A tyrosine sits just beyond a His-Gly-His stretch in a loop of the target, offering an antibody both an aromatic ring and a backbone to hydrogen bond with. The target is a bacterial large polyvalent protein associated domain-containing protein, possibly just one domain of it, and the binder is an Fv. All the structures and binding outcomes here are computed, and none is measured.

Target sequence: MKTGLLEVMEQVRIYFKENLPKYTVLKIRKKSYHPDDSHLYMAAAKKDDGTYAVWTCWNQKLKSLNHGHYGLQSKEDCEKVMDGFYYSGDSG

Starting Fv: VH: DVQLVESGGGLVQPGGSRKLSCAASGFTFNDYTMHWVRQAPEKGLEWVAYIIEIVNLKYYADTVKGRFTISRDNPKNTLFLQMTSLRSEDTAMYYCARDVSFFKPPNLGDIVWGAGTTVTVSS VL: DIQLTQSPASLAVSLGQRVTISCRASESVSNGEFSFMQWYQQKPGQPPKLLIYAASNLKSGVPARFSGSGSGTDFSLNIHPVEEDDIAMYFCQQNFEMPWTFGGGTKLEIK

Numbering runs sequentially along each chain. Binder residues carry VH or VL, and unprefixed residues belong to the target. The tyrosine is Tyr70, and in the starting model VH Tyr50 and CDR-L3 converge on it. CDR-H2 also reaches the helix bearing Asp77 and Lys80, CDR-H3 lies against Trp58 and Phe85, and CDR-L1 meets Leu65 and Asn66. This design is the first incumbent, the running best from which each trial is made and against which it is judged.

Trial 1, VH Y59E + VL N31E + VL F34M, is predicted to bind far more weakly. In the incumbent, VH Tyr59 rests against Leu72 and Gln73 and hydrogen bonds to Asp77, VL Asn31 bonds to the Leu65 backbone, and VL Phe34 covers Asn66. The variant cannot be placed reliably. A glutamate near Asp77 could be repelled, but any of the edits may be responsible.

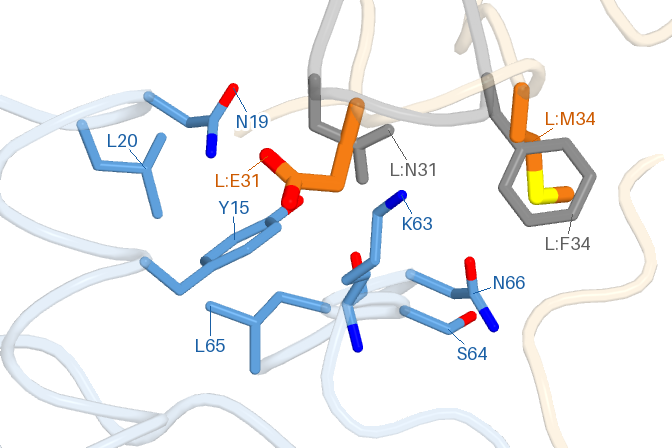
VL N31E and VL F34M near Leu65 and Asn66, with the variant laid onto the earlier pose; in close-ups, old side chains are gray, new ones orange and target residues blue. The close-ups each come from a single predicted structure, whose polar contacts are dashed; the text follows the consensus of the predictions, so the two can differ.

In trial 2, VH P105A is predicted to be neutral. The CDR-H3 proline lies against Trp58, whereas alanine only grazes Trp58, Tyr87 and Ser91. That ring contact seems to contribute little, and the proline stays.

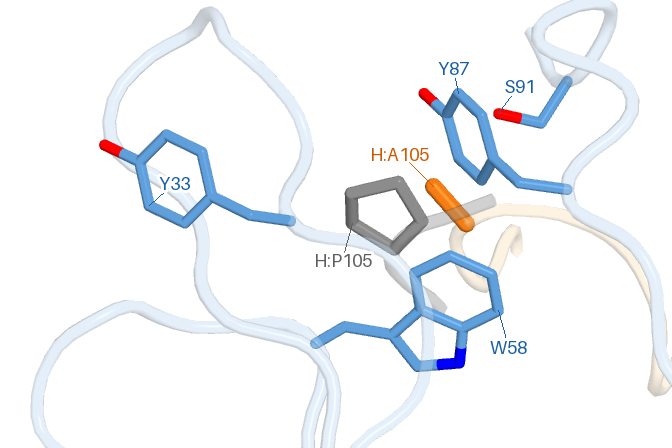
VH P105A with Tyr33, Trp58, Tyr87 and Ser91.

Computed binding holds steady with VH Y50F in trial 3. Removing the hydroxyl costs this CDR-H2 residue its hydrogen bond to the Tyr70 backbone, and phenylalanine finds no lasting contact. VH Tyr59 gains a bond to the Gln73 backbone, which may compensate. The edit is not kept.

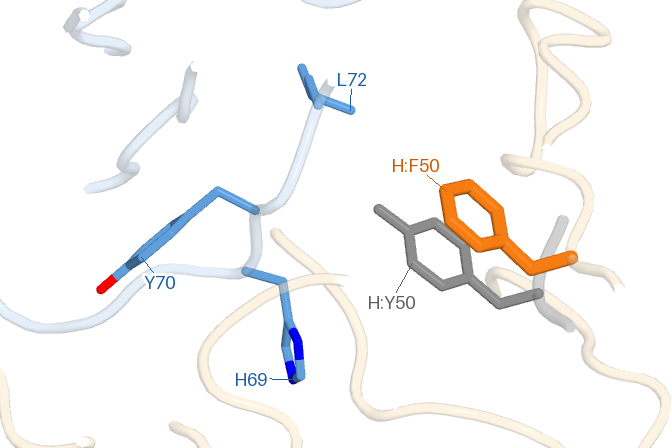
VH Y50F beside His69, Tyr70 and Leu72.

Trial 4 combines VH T33M + VH K58P + VL M98G, and computed binding goes up. Threonine at VH 33, in CDR-H1, scarcely reaches His69, while the longer, flexible methionine settles against it. Glycine at VL 98 gives up most of the old methionine's contact with Tyr70, and VH 58 has no stable contact before or after. Elsewhere, VH Glu53 gains a hydrogen bond to His69 and the VH Phe102 backbone gains one to Thr56, although VL Glu27 loses its salt bridge to Lys22. Better enclosure of His69 is a plausible explanation, but no edit is isolated. All three pass into the new incumbent.

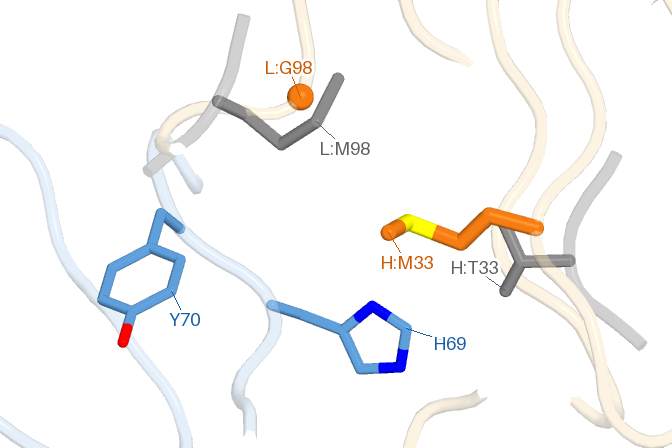
VH T33M and VL M98G around His69 and Tyr70.

VH L57G + VH Y59D + VL F96P, trial 5, is computed to be strongly unfavorable and yields no trustworthy complex. The edits remove the leucine against Asp77, the tyrosine bonded to Asp77, and the CDR-L3 phenylalanine against Tyr70. Lost packing, an acid near an acid and altered backbone flexibility could all contribute.

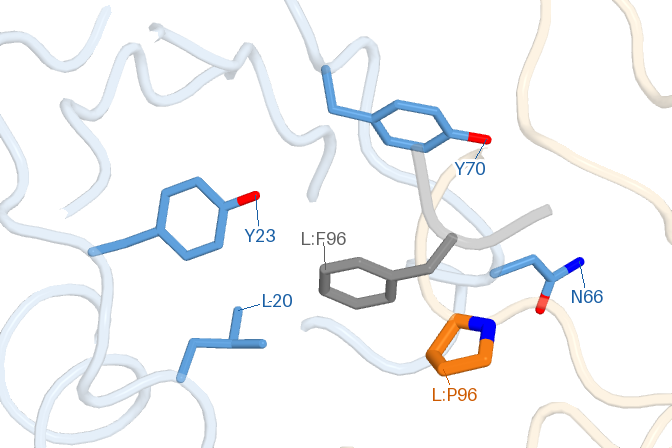
VL F96P with Leu20, Tyr23, Asn66 and Tyr70.

For trial 6, VH Y59L + VL G32D leaves predicted binding essentially unchanged. Leucine cannot keep the hydrogen bond to Asp77, but it lies against Tyr70 while VH Leu57 takes over the contact with Leu72. The new CDR-L1 aspartate replaces a glycine that brushed Tyr15 and Asn19, and brings its charge close to Glu18. The Asp77 bond therefore looks dispensable, though opposing effects could be cancelling. The incumbent stands.

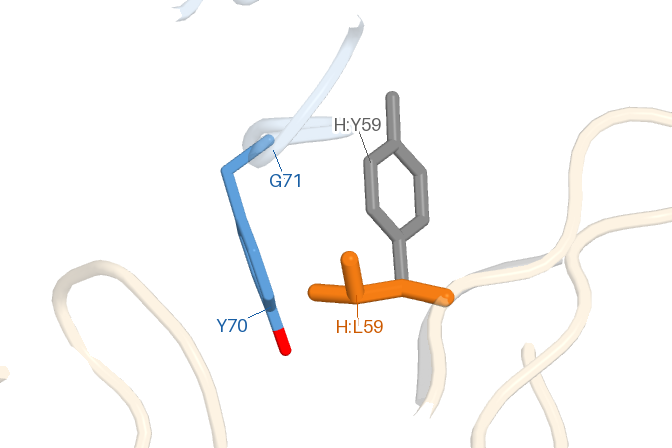
VH Y59L by Tyr70 and Gly71, with the old binder laid onto the new pose.

Trial 7, VH E53P + VH F103P + VL G98N, performs on a par with the incumbent in silico. Proline at VH 53 trades the His69 hydrogen bond for contact with Phe85. At VH 103, phenylalanine touches Leu40, Phe85 and Tyr87, and proline touches Leu40, Met42 and Phe85, so the smaller ring can still use this hydrophobic patch. Asparagine at VL 98 only skims Tyr70 and Gly71. None of the edits is adopted here.

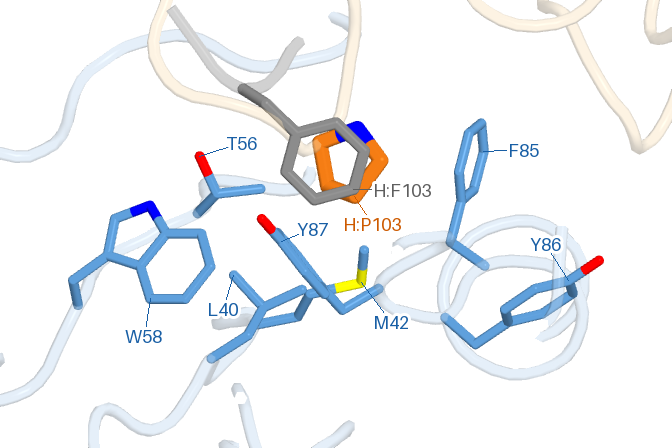
VH F103P among Leu40, Met42, Phe85 and Tyr87.

With VH I52L + VL E27I + VL F96E in trial 8, computed binding goes down sharply. In the incumbent, VH Ile52 sits against His69, VL Glu27 pairs with Lys47 while lying close to Asp49, and VL Phe96 meets Tyr70. No dependable pose emerges for the variant. A carboxylate is a poor substitute for a ring in a nonpolar contact, but the lost salt bridge or the differently branched leucine could matter too.

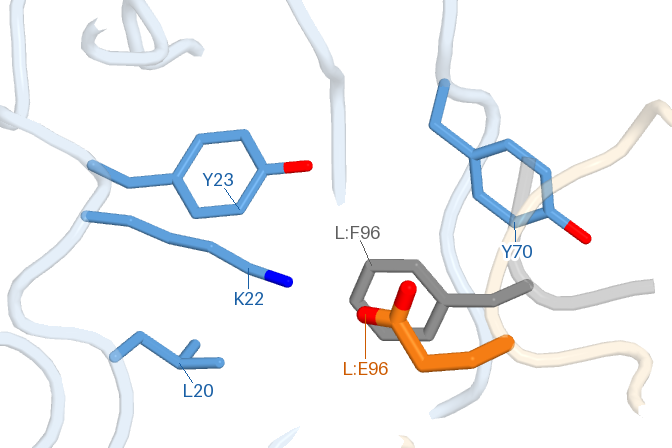
VL F96E with Leu20, Lys22, Tyr23 and Tyr70.

Trial 9 makes the single edit VL F96Y, which is predicted to be deleterious. Tyrosine lies against Tyr70 just as phenylalanine does, and VH Ile54 even gains contact with Gly84, so the contacts do not explain the decline. Possibly the hydroxyl is costly to bury without a partner.

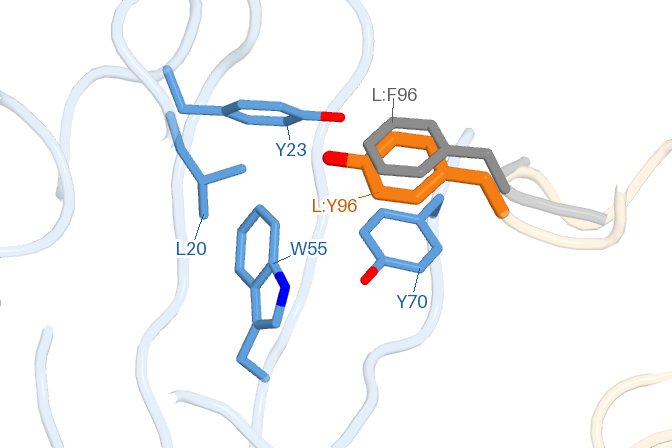
VL F96Y among Leu20, Tyr23, Trp55 and Tyr70.

VH Y32I + VH F103P outperforms the incumbent in silico in trial 10. Neither residue at VH 32 holds a contact with the target, and proline at VH 103 leaves the Leu40, Phe85 and Tyr87 patch, keeping only a glancing touch on Asn66. The Fv repositions: VH Tyr50 now leans on Tyr70, VL Glu27 regains Lys22, and VL Glu97 hydrogen bonds to Tyr23, while contacts with Thr56, His67 and Leu72 are lost. The gain may come from this reseating. Since VH F103P was also part of a neutral combination in trial 7, it cannot take the credit alone. Both edits are carried forward.

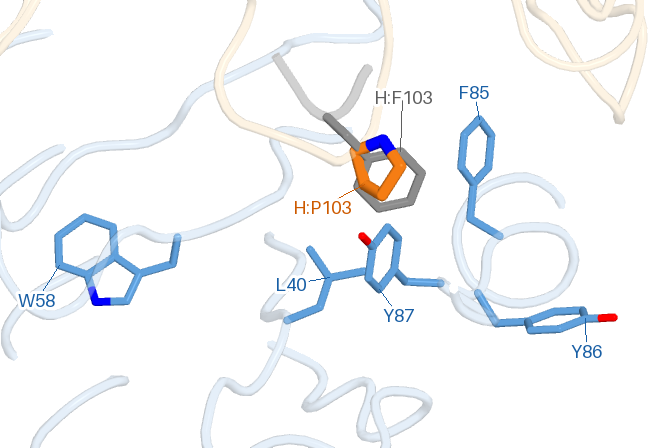
VH F103P with Leu40, Trp58, Phe85, Tyr86 and Tyr87.

In trial 11, VL P99W makes no appreciable difference to computed binding. The CDR-L3 proline touches Tyr70, but the bulkier tryptophan establishes no contact, and the Fv moves. VH Tyr50 lets go of Tyr70 and VH Glu53 loses its bond to His69, while VH Met33 reaches His67, VH Ile54 reaches Val81 and VH Val55 reaches Asp77. The exchange appears even, and proline remains.

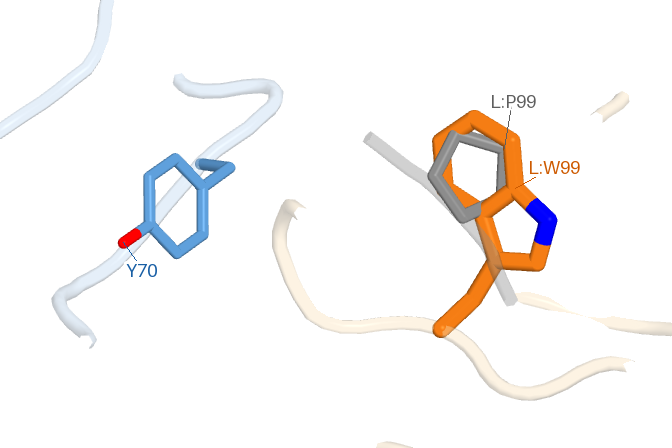
VL P99W beside Tyr70.

Trial 12 is VL G32A, and it is predicted to bind far more tightly. The glycine has no stable contact in the incumbent, whereas alanine nestles against Lys63 and forms a backbone-to-backbone hydrogen bond with it. Next door, VL Asn31 gains a bond to the Ser64 backbone. Farther off, VH Met33 picks up Gly68, and VH Pro103 replaces VH Glu53 and VH Phe102 against Phe85. Glycine has the same backbone groups, so the methyl probably helps by adding a little packing and favoring a loop shape that presents them to the target. Aspartate also restricts the backbone, but in trial 6 it came with a charge near Glu18, a different pose and a second edit. The alanine variant becomes the incumbent.

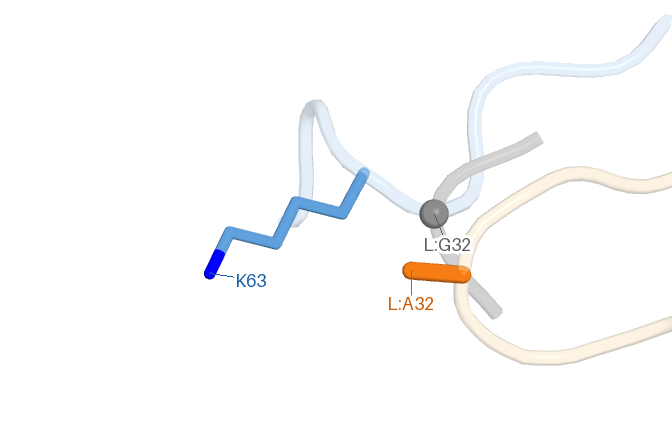
VL G32A beside Lys63.

VH V55Q + VH P106A, in trial 13, underperforms heavily in silico. Glutamine keeps the valine's contact with Lys80, and alanine loses only a faint touch on Asn66, which hardly accounts for so large a drop. However, VH Met33 and VH Phe102 both leave Gly68, and VH Pro103 leaves Thr56. Removing a proline may loosen CDR-H3, though the glutamine cannot be cleared of blame.

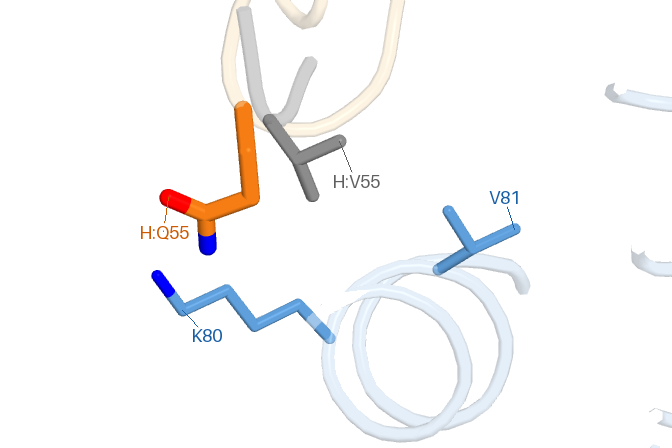
VH V55Q with Lys80 and Val81.

Computed binding falls steeply for VH Y59H + VL N31R + VL G98S in trial 14. Histidine keeps little of the tyrosine's contact with Tyr70 and Gly71. The long arginine abandons the asparagine's bonds to the Ser64 and Leu65 backbone, reaching instead for Trp55 and a hydrogen bond to Tyr70. Serine touches Tyr70 but lacks the glycine's backbone bond to His67. The Fv is displaced, and the new contacts apparently do not repay the lost hold on the loop's main chain.

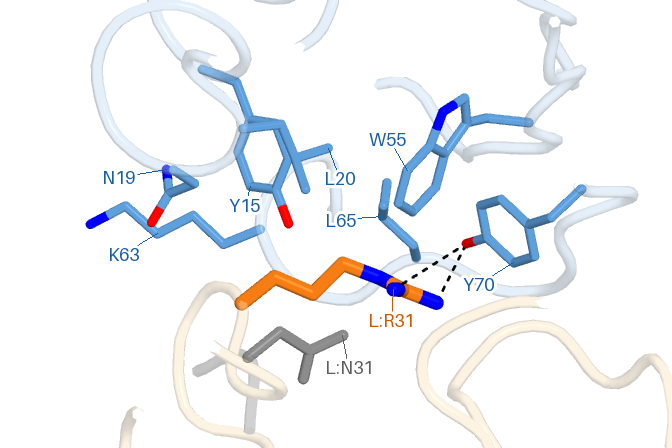
VL N31R with Trp55, Lys63, Leu65 and Tyr70.

Trial 15, VH L57H + VH P106S + VL G98R, is predicted to be severely deleterious, and its placement is too uncertain to read contacts from. It replaces the leucine against Asp77, the proline near Asn66 and the glycine bonded to His67. Arginine may be too large so close to the target's loop, but the three effects cannot be separated.

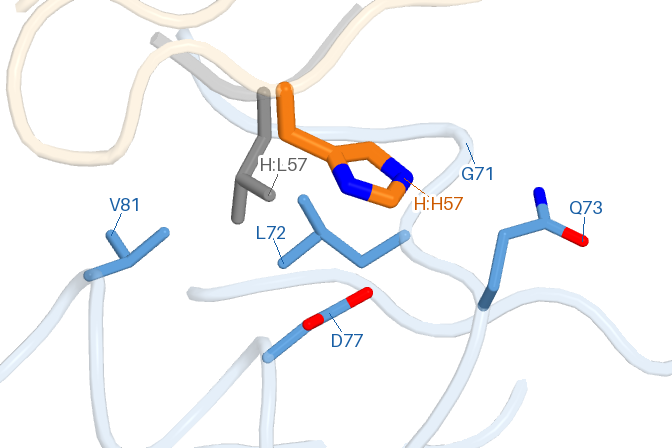
VH L57H near Leu72, Gln73, Asp77 and Val81, with the variant laid onto the earlier pose.

VH Y59W alone, in trial 16, is computed to be unfavorable. Tryptophan covers Tyr70 and Gly71 as tyrosine does. Around it, VH Met33 loses Gly68, VH Tyr50 loses its packing against Tyr70, and VH Val55 loses Lys80, although CDR-L3 gains contacts with Tyr70 and VH Phe102 with Thr56. The larger ring may be nudging its neighbors out of place.

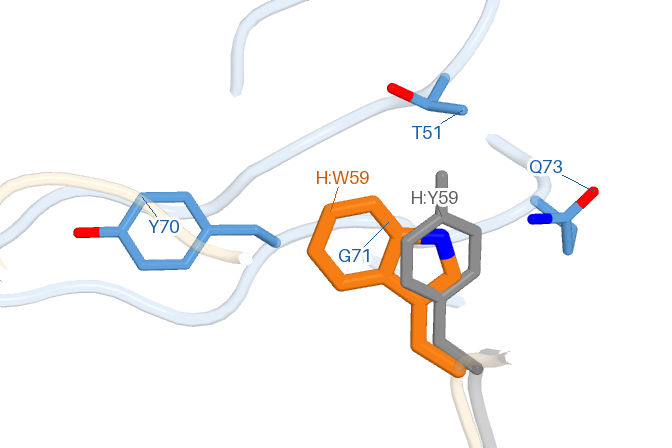
VH Y59W with Thr51, Tyr70, Gly71 and Gln73.

In trial 17, VH I54L + VH V55I + VH Y59F is predicted to bind more weakly. Leucine at VH 54 stays as marginal to Gly84 as isoleucine was, and isoleucine at VH 55 adds Val81 to the Lys80 contact. Phenylalanine slides from Tyr70 and Gly71 to Gly71 and Leu72. Meanwhile VH Pro103 leaves Thr56, and VL Glu33 loses a hydrogen bond to Ser64. The added contact with the helix seems not to offset these losses.

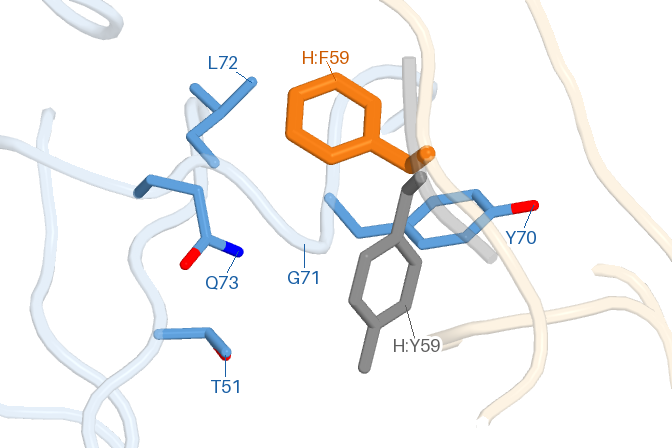
VH Y59F with Tyr70, Gly71 and Leu72.

Trial 18 brings VH Y59S + VH F102L + VL P99S, and computed binding goes down a long way. The incumbent's VH Tyr59 and VL Pro99 both touch Tyr70, and its VH Phe102 lies over His67 and Gly68. The variant has no credible pose, perhaps because so much ring surface is withdrawn from one loop at once.

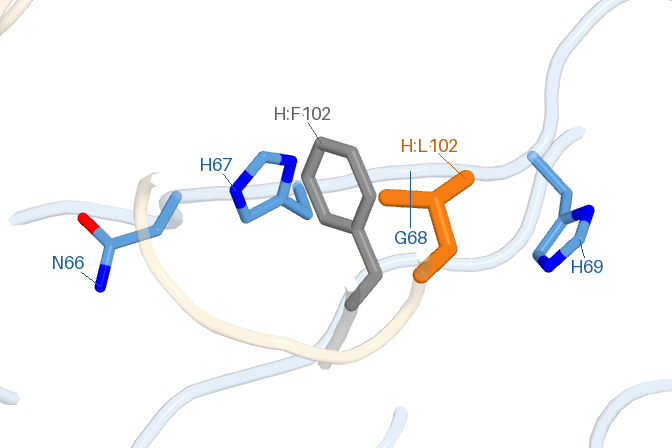
VH F102L with Asn66, His67, Gly68 and His69.

The best design overall is the one from trial 12, carrying VH Y32I + VH T33M + VH K58P + VH F103P + VL G32A + VL M98G. It is predicted to bind far more tightly than the starting Fv, and its interface is modelled with confidence.

Final Fv: VH: DVQLVESGGGLVQPGGSRKLSCAASGFTFNDIMMHWVRQAPEKGLEWVAYIIEIVNLPYYADTVKGRFTISRDNPKNTLFLQMTSLRSEDTAMYYCARDVSFPKPPNLGDIVWGAGTTVTVSS VL: DIQLTQSPASLAVSLGQRVTISCRASESVSNAEFSFMQWYQQKPGQPPKLLIYAASNLKSGVPARFSGSGSGTDFSLNIHPVEEDDIAMYFCQQNFEGPWTFGGGTKLEIK

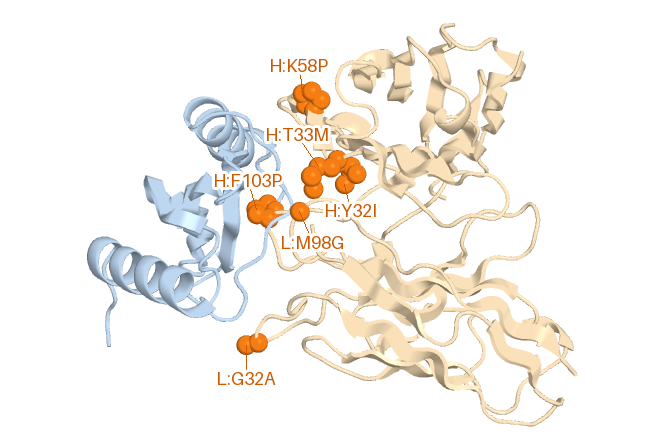
The whole final complex, with the target pale blue, the binder pale orange and side chains that differ from the start as orange spheres.

For this target, the predictions favor a binder that follows the loop from Lys63 to Gly71 closely. At its start, small residues meet the main chain: alanine at VL 32 against Lys63, the only gain traced to a single edit, and asparagine at VL 31 bonding to Ser64 and Leu65. Glycine at VL 98 bonds to His67. Farther along, the favored partners are mostly nonpolar or aromatic, with VH Phe102 over His67 and Gly68, VH Met33 and VH Ile52 against His69, and VH Tyr50, VH Tyr59 and VL Pro99 around Tyr70.

Beyond the loop, the preferred model has phenylalanine at VL 96 against Trp55, proline at VH 103 against Leu40, Thr56 and Phe85, and aliphatic residues at VH 55 and VH 57 along the helix. Glutamates at VL 27 and VL 97 pair with Lys22 and Lys47. The VH Tyr50 hydroxyl and the prolines at VH 105 and VL 99 look replaceable, at least in the designs where they were tested.

The predictions argue against adding a hydroxyl at VL 96 or enlarging VH 59 to tryptophan. Less certainly, because these edits came in combinations, they also disfavor charged or small polar residues at VH 59, long charged side chains at VL 31, and removing VH Leu57, VH Pro106 or the ring at VL 96.